What makes a better minibinder against an Actinomycetes transposase

The target is a transposase from Actinomycetes, or possibly one domain of it: MAASKKYPDELRARAVRLYRDADPKPTIRKLAAQLGVHHEALRNWIRQAEADAGERSDRPTTDMAEENKQLRKRVAELERVNAVLRDASAYFASEPGQTRR

The starting design is a minibinder of 77 residues: SHEIIAIVLTLLAIITRYLRIAKALLTKLDETVRNGGSDDQIEEVEDQIEETKEKAATTQEKIIANLKILAEIAKNQ

The predicted pose of the binder on its target:
């Protein structure tokens, strides 16, 4: 990003530090929104910092497994809520004019 | 109220599609990791899952709002 000079270096360093120190880890989109930066910029900053530190090259499987588990949990939660909404919707569709008594 | 029910049913079809896409992407993520995909390839799939999840959540909010309207109508009959 011209892009990379559009944001102060101090913001980049703070963003990377906030991501690394966070527990649980926020999504990149959520953290970028909170910081007022584009999510692609934040993603590139985090990837650059990890490559520079060498940390991800020797532990990518553990972090990826945890992220996948969290994504699965979020999707499962949405499915559970959707099932409840589907049942509620079917109730209204099957009860024309509510009670007939 | 028939129009509101039709809107809800349409939104339910939309969210069902989003949730099916998210599950397919989770499978693709597992395969990408197992097959030694690059960090960039994995992140792209993760971003797609998150984006699809956000769309599903927004659709659920719309369904809830419309169900609240239906419940209010039923209460006021």
């Amino acid at each position: 990003m011209a892009a990379s000079k559009k944001y102060p270096d101090e913001l980049r360093a703070r963003a990377v530090r906030l991501y690394r120190d966070a527990d649980p880890k926020p999504t990149i989109r959520k953290l970028a929104a909170q910081l007022g930066v584009h999510h692609e910029a934040l993603r590139n900053w985090i990837r650059q910092a990890e490559a520079d530190a060498g940390e991800r090259s020797d532990r990518p499987t553990t972090d990826m497994a945890e992220e996948n588990k969290q994504l699965r949990k979020r999707v499962a939660e949405l499915e559970r809520v959707n099932a409840v909404l589907r049942d509620a919707s079917a109730y209204f569709a099957s009860e024309p004019g509510q009670t007939r008594r | 109220s028939h129009e509101i029910i039709a809107i809800v049913l349409t939104l339910l079809a939309i969210i069902t599609r989003y949730l099916r896409i998210a599950k397919a992407l989770l499978t693709k993520l597992d395969e990408t990791v197992r097959n030694g995909g690059s960090d960039d390839q994995i992140e792209e799939v993760e971003d797609q899952i998150e984006e699809t999840k956000e769309k599903a959540a927004t659709t659920q909010e719309k369904i809830i709002a419309n169900l609240k309207i239906l419940a209010e109508i039923a209460k006021n009959q």

The site is a largely helical stretch of the target, from about T61 to Q98. It offers hydrophobic side chains (M64, L71, V75, L78, L85, F92) interspersed with polar and charged ones (E67, N68, R72, R74, E79, N82, R86), and the binder lays both of its helices along it. The structures and outcomes here are all computed, with no measured affinities behind them.

Each mutant is made from the best design so far, the incumbent, and compared with it. Changes are always in the binder, and target residues are labelled as such.

The first mutant combines E50N and A74M in helix 2, and is predicted to be neutral. E50 forms a salt bridge with target R74, whereas the uncharged asparagine only grazes target L71. A74 has no steady contact, and the longer methionine reaches target F92 and E95. A loss and a gain may cancel, or neither may matter much. The starting design remains the incumbent.

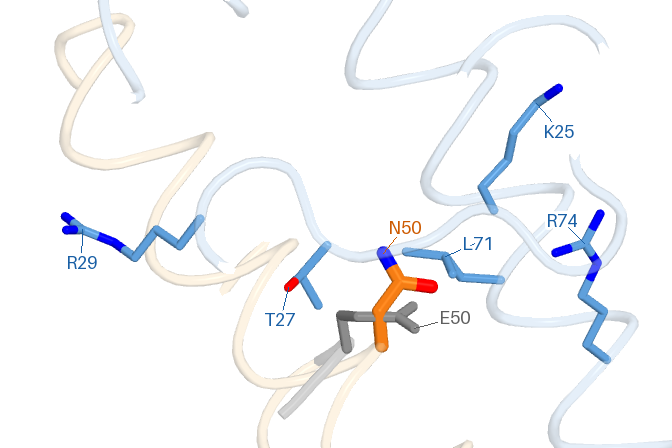
E50N near target R29, L71 and R74, with the old side chain in gray, the new one in orange and target residues in blue. Here and below, any dashes link polar atoms that lie close in one sampled model; the text counts only contacts that most of the models share.

E46Q, in helix 2, is predicted to bind more tightly. The glutamate rests against target L71 but lies close to the like charge of target E67. Glutamine keeps that packing, drops the charge and hydrogen bonds to target N68. Relief of repulsion and the new bond probably outweigh what disappears elsewhere: the hydrogen bond from D30 to target N68, and the packing and salt bridge between D39 and target R47. E46Q is carried forward.

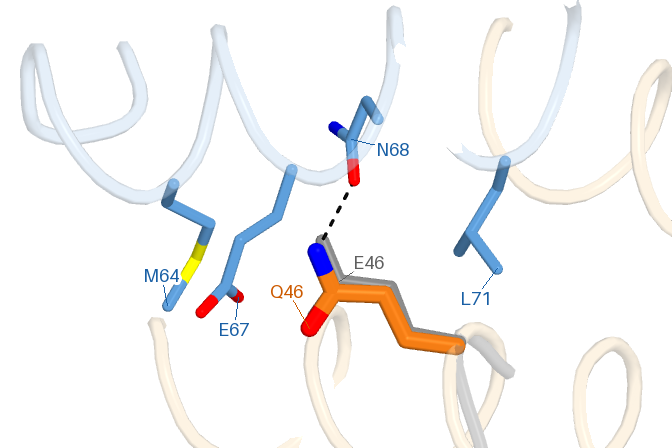
E46Q among target M64, E67, N68 and L71, with the old binder laid onto the new pose.

Pairing I5L with A57K leaves predicted binding about where it was. Either side chain at position 5, in helix 1, sits against target A93, and either at position 57, in helix 2, just brushes target L78. Elsewhere I42 meets target P60 and E50 loses its salt bridge to target R74. Neither new side chain finds a new partner, and the pair is not kept.

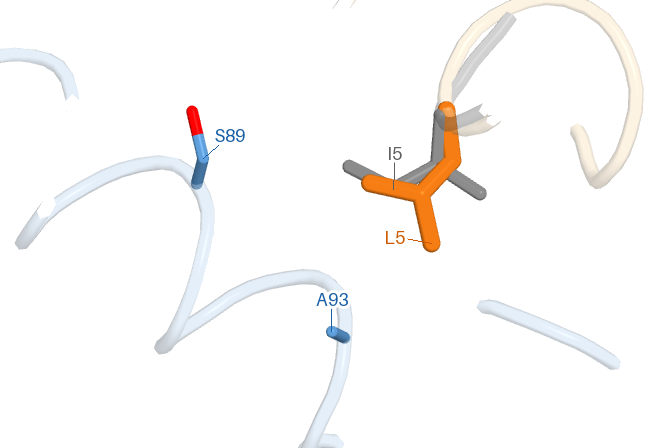
I5L beside target S89 and A93, with the old binder superposed on the new pose.

Q60F is predicted to be strongly deleterious. In the incumbent, this helix 2 glutamine hydrogen bonds to the backbone of target L78 while lying against target V81 and L85. The mutant cannot be placed reliably on the target, so its contacts are unknown. Phenylalanine cannot make that hydrogen bond, and its rigid ring may also be too bulky for the space. Q60 stays.

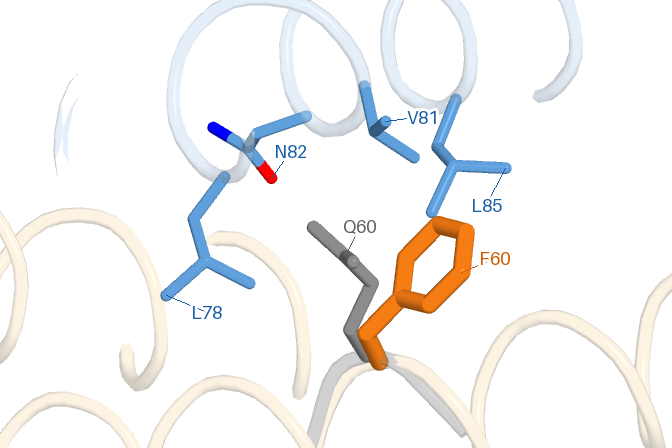
Q60F with target L78, V81, N82 and L85, the mutant laid onto the earlier design's pose.

With I5L and K23R together in helix 1, the design is expected to be a stronger binder. L5 now touches target F92 as well as A93. R23 preserves the lysine's salt bridge to target E79, though not its packing there. V33 loses contact with target P60, and E50 its bridge to target R74. The earlier neutral mutant containing I5L hints at a role for arginine, but leucine did not reach target F92 there, so the credit cannot be divided. Both changes join E46Q in the incumbent.

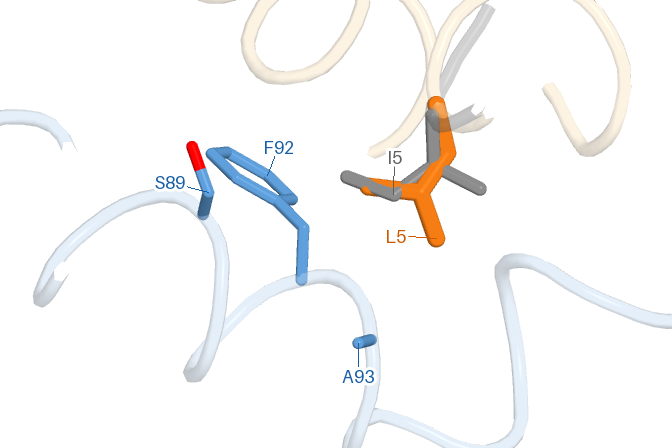
I5L with target S89, F92 and A93, the old binder laid onto the new pose.

D40F, in helix 2, is predicted to be neutral. Aspartate only skims target R47, while the ring lies against target I28, I46 and R47, and the bridge from E50 to target R74 returns. The ring's partners lie outside the main site, and covering them apparently adds little. The incumbent stands.

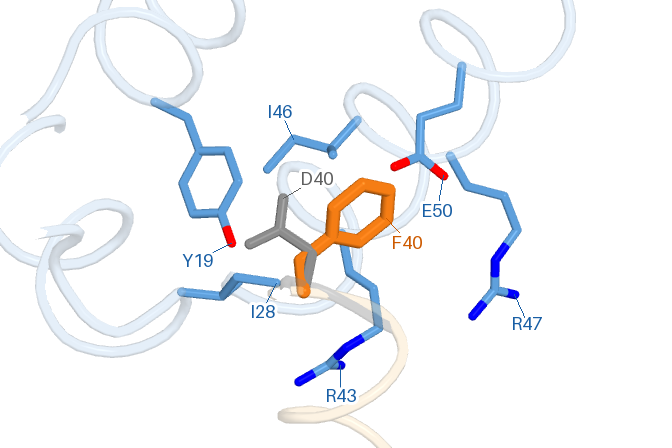
D40F near target I28, R43, I46 and R47, with the old binder superposed on the new pose.

The mutant with S1E and A74Q is predicted to bind more weakly. S1, in the loop at the binder's tip, lightly touches target Q98, and glutamate holds no steady contact. Q74 reaches target F92 and P96, which alanine does not, and E43 gains contact with target R43. A polar amide may suit that nonpolar patch less well than the earlier methionine, but the new charge at position 1 could equally be responsible. Both are dropped.

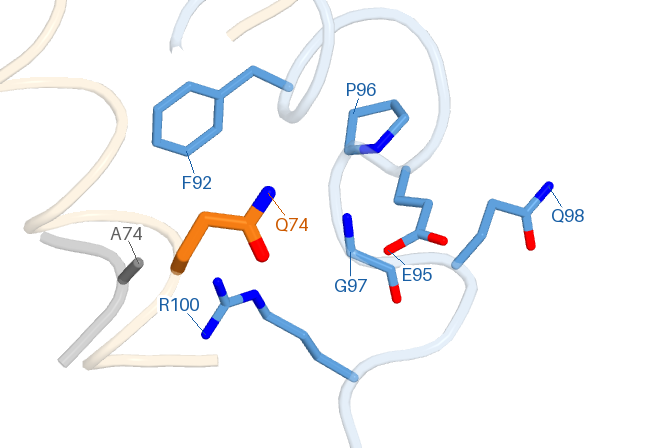
A74Q alongside target F92, E95, P96 and Q98.

E50K with L67F, both in helix 2, makes no clear difference to predicted binding. Where E50 just grazes target L71, lysine lies against target T27, E67 and L71 and forms a salt bridge with that glutamate. F67 keeps the leucine's contact with target L85 but exchanges target F92 for A88 and S89. L12 also meets target L85, and E44 pairs with target R29. The contacts do not explain why these additions bring no gain, and neither change is kept.

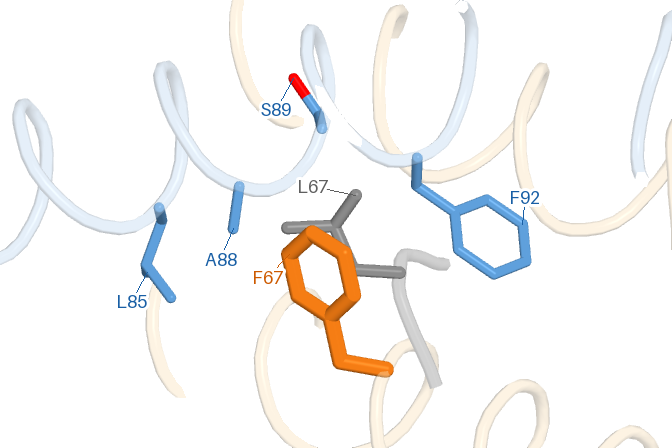
L67F with target L85, A88, S89 and F92.

A22L plus T58E is expected to give a weaker binder. Position 22, in helix 1, touches target V75 as either alanine or leucine, and position 58, in helix 2, has no steady target contact in either form. I15 loses its packing against target N82. The larger leucine might push the helices off their close fit, although an indirect effect of the glutamate cannot be excluded. The incumbent is unchanged.

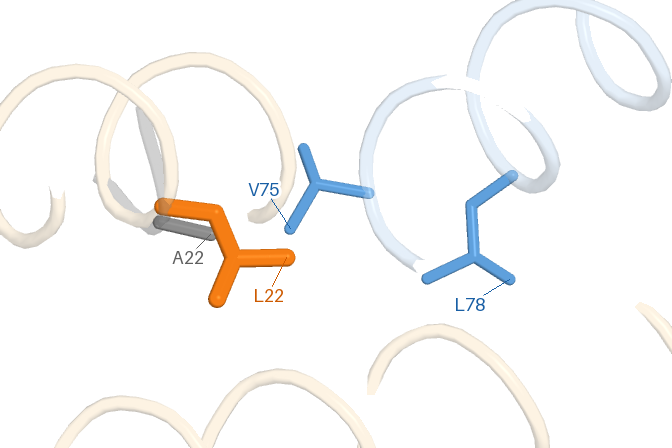
A22L beside target V75 and L78, with the old binder laid onto the new pose.

Combining S1F and L12A is predicted to weaken binding greatly. F1 settles against target F92 and Q98, where serine hardly reaches the latter, and L67 picks up target A88. In helix 1, however, L12 rests on target R86, and alanine loses that contact. Leucine can cover the aliphatic stem of an arginine, so its removal is a plausible cause, though neither change is tested alone. The pair is discarded.

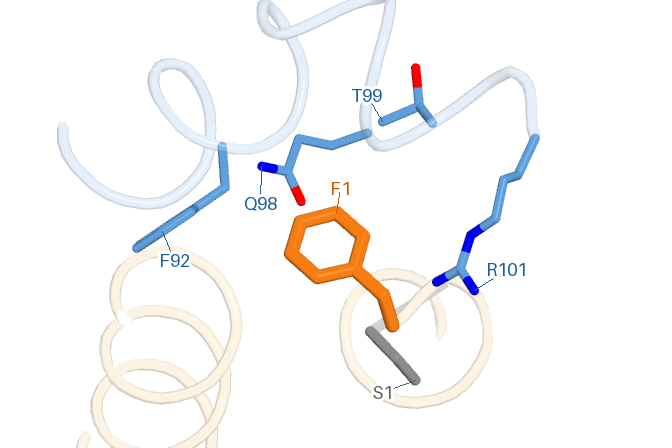
S1F near target F92, Q98, T99 and R101, with the old binder superposed on the new pose.

D39E, near the start of helix 2, is predicted to be neutral. Aspartate and glutamate both lie against target M64, so the extra methylene leaves charge and partner the same. D39 stays.

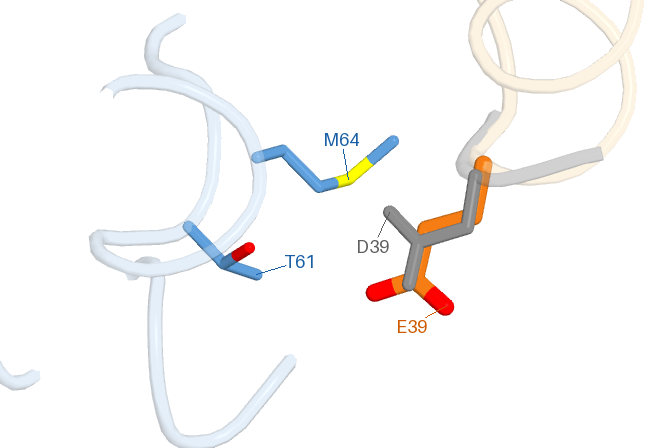
D39E with target T61 and M64, the old binder laid onto the new pose.

D40A is expected to bind about as well as the incumbent. The aspartate's glancing contact with target R47 disappears, and V33 meets target P60. Since both alanine and phenylalanine are tolerated, position 40 seems to contribute little. The change is not kept.

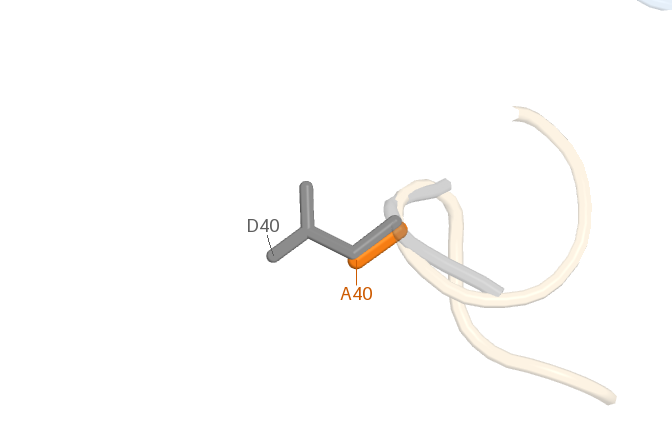
D40A with the old binder laid onto the new pose and no target residue close enough to draw.

R23Y together with D40E is predicted to bind far more weakly. Tyrosine leans on target V75 but cannot replace the arginine's salt bridge to target E79. E40 loses the aspartate's faint contact with target R47. Given the tolerance of position 40 so far, the missing charge pair is the likelier cause, though this mutant does not isolate it. Neither change is carried forward.

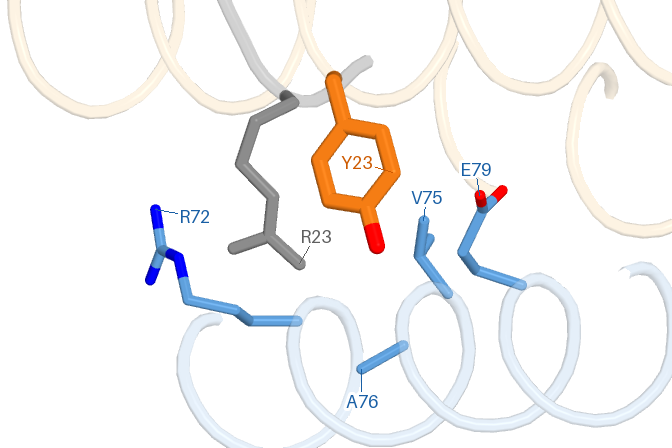
R23Y among target R72, V75, A76 and E79.

For D39F, the prediction is neutral. The ring keeps the aspartate's contact with target M64 and extends to target S57 and T61, while V33 touches target P60. These additions lie at the edge of the site, where a ring may stay too exposed to gain much from burial. The incumbent holds.

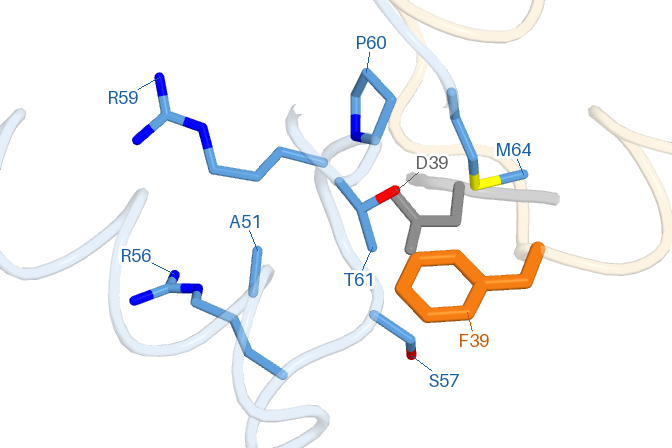
D39F near target S57, P60, T61 and M64.

I49Q and A56L, both in helix 2, are predicted to be strongly deleterious as a pair. Glutamine still touches target L71, but puts a polar amide where isoleucine offers a hydrophobic partner. L56 makes fuller contact with target L78 than alanine does. The wider interface shifts too: L5, R23 and L26 gain packing against target S89, V75 and L71 respectively, while A22, D39 and Q46 lose theirs against target V75, M64 and E67. A buried amide, crowding at position 56, or both could be responsible. Both are dropped.

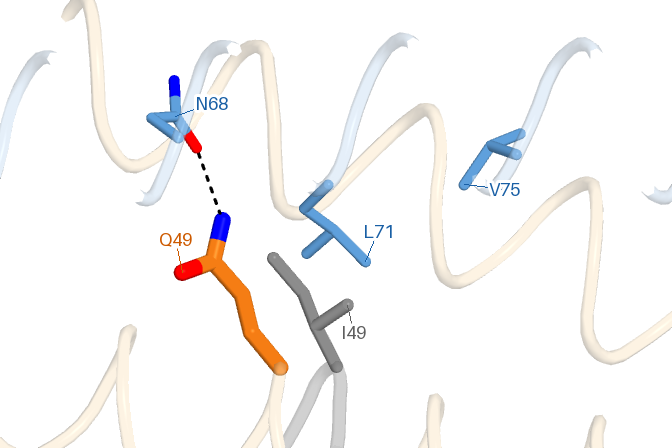
I49Q with target N68, L71 and V75.

D39K has no appreciable effect on predicted binding. Lysine lies against target M64 just as aspartate does, and V33 again meets target P60. With acidic, aromatic and basic side chains all faring alike, position 39 appears to have little chemical preference. The aspartate remains.

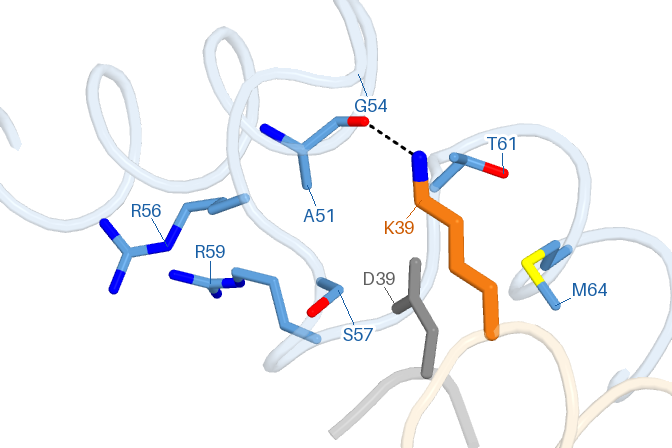
D39K near target S57, R59, T61 and M64.

I15A, in helix 1, is predicted to be beneficial. Isoleucine presses against target N82, whereas alanine scarcely reaches it. In the mutant, T16 and Q60 both gain hydrogen bonds to target N82, although L67 loses contact with target L85. The likely explanation is that the bulky hydrophobic side chain keeps the asparagine from its polar partners, and trimming it lets them meet. I15A enters the incumbent.

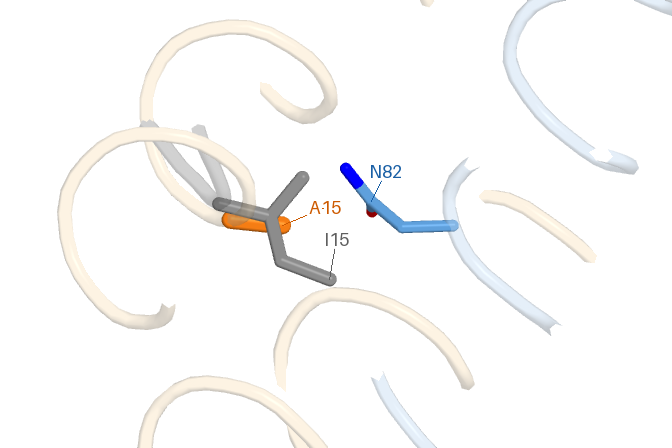
I15A beside target N82, with the old binder superposed on the new pose.

K53Y, in helix 2, is predicted to be neutral. Lysine lies against target R74 and L78, close to the arginine's like charge. Tyrosine removes that charge, keeps both contacts and adds target V75, while D39 and E43 form salt bridges with target R47 and R43 respectively. These contacts look favorable and do not account for the lack of gain. K53 stays.

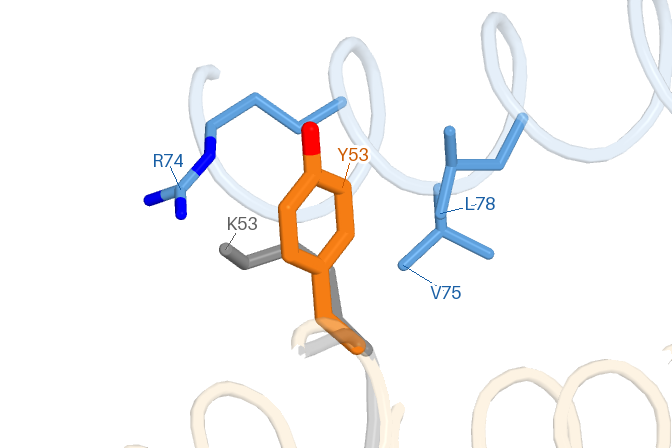
K53Y with target R74, V75 and L78, the old binder laid onto the new pose.

V33M, in helix 1, is expected to be neither a stronger nor a weaker binder. Valine and methionine both only brush target N68, so the longer side chain seems to find nothing more to cover. It is not adopted.

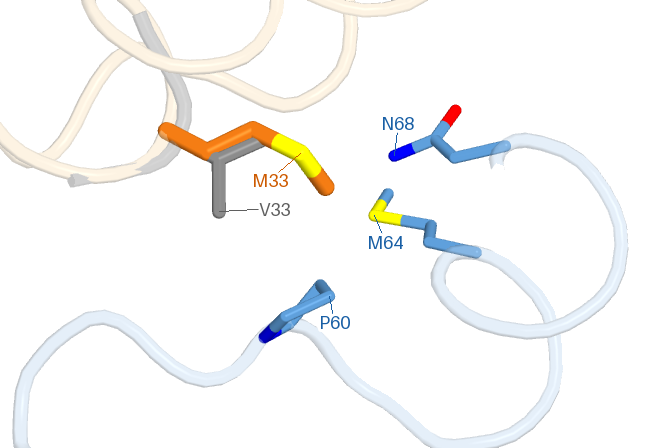
V33M near target P60, M64 and N68, with the old binder superposed on the new pose.

The best design overall carries I5L, I15A, K23R and E46Q. It is predicted to bind far more tightly than the starting design, and its interface is modelled with confidence.

Its sequence is: SHEILAIVLTLLAIATRYLRIARALLTKLDETVRNGGSDDQIEEVQDQIEETKEKAATTQEKIIANLKILAEIAKNQ

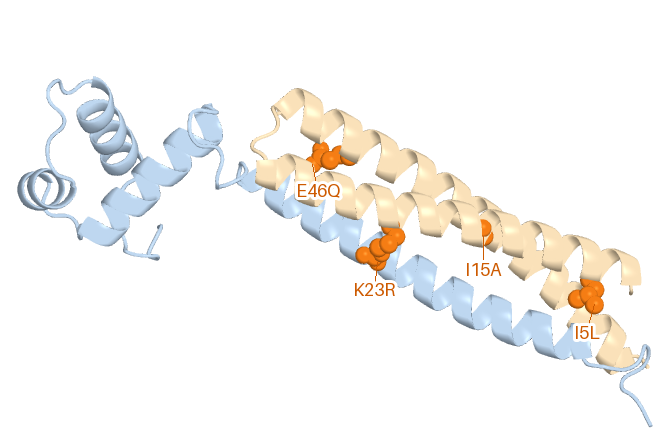
The whole final complex, with the target in pale blue, the binder in pale orange and the side chains that differ from the start as orange spheres.

Against this target, the predictions favor a hydrophobic strip running along both binder helices. In helix 1, L5 covers target F92 and A93, L12 lies on target R86, L19 meets target L78, and the small A22 shares target V75 with L26. In helix 2, I42 meets target M64, I49 meets target L71, I63 and I64 cover target L85, and L67 and L70 reach target F92.

Along that strip, they favor matched partners for the target's polar residues. That means an uncharged amide at position 46 beside target E67 and N68, a positive side chain at 23 for target E79, and glutamine at 60 for the backbone of target L78. A small residue at 15 appears to let T16 and Q60 bond to target N82. D30 also pairs with target R72, though it is never varied.

The predictions disfavor an acid at 46, a bulky hydrophobe at 15 and especially an aromatic ring at 60. On the less certain evidence of paired changes, they also argue against shrinking L12, enlarging A22, removing the charge at 23 or making position 49 polar. Extra contacts from the peripheral positions 39 and 40 bring no predicted benefit, so the preferred binder is one that matches the target helix closely in size and polarity.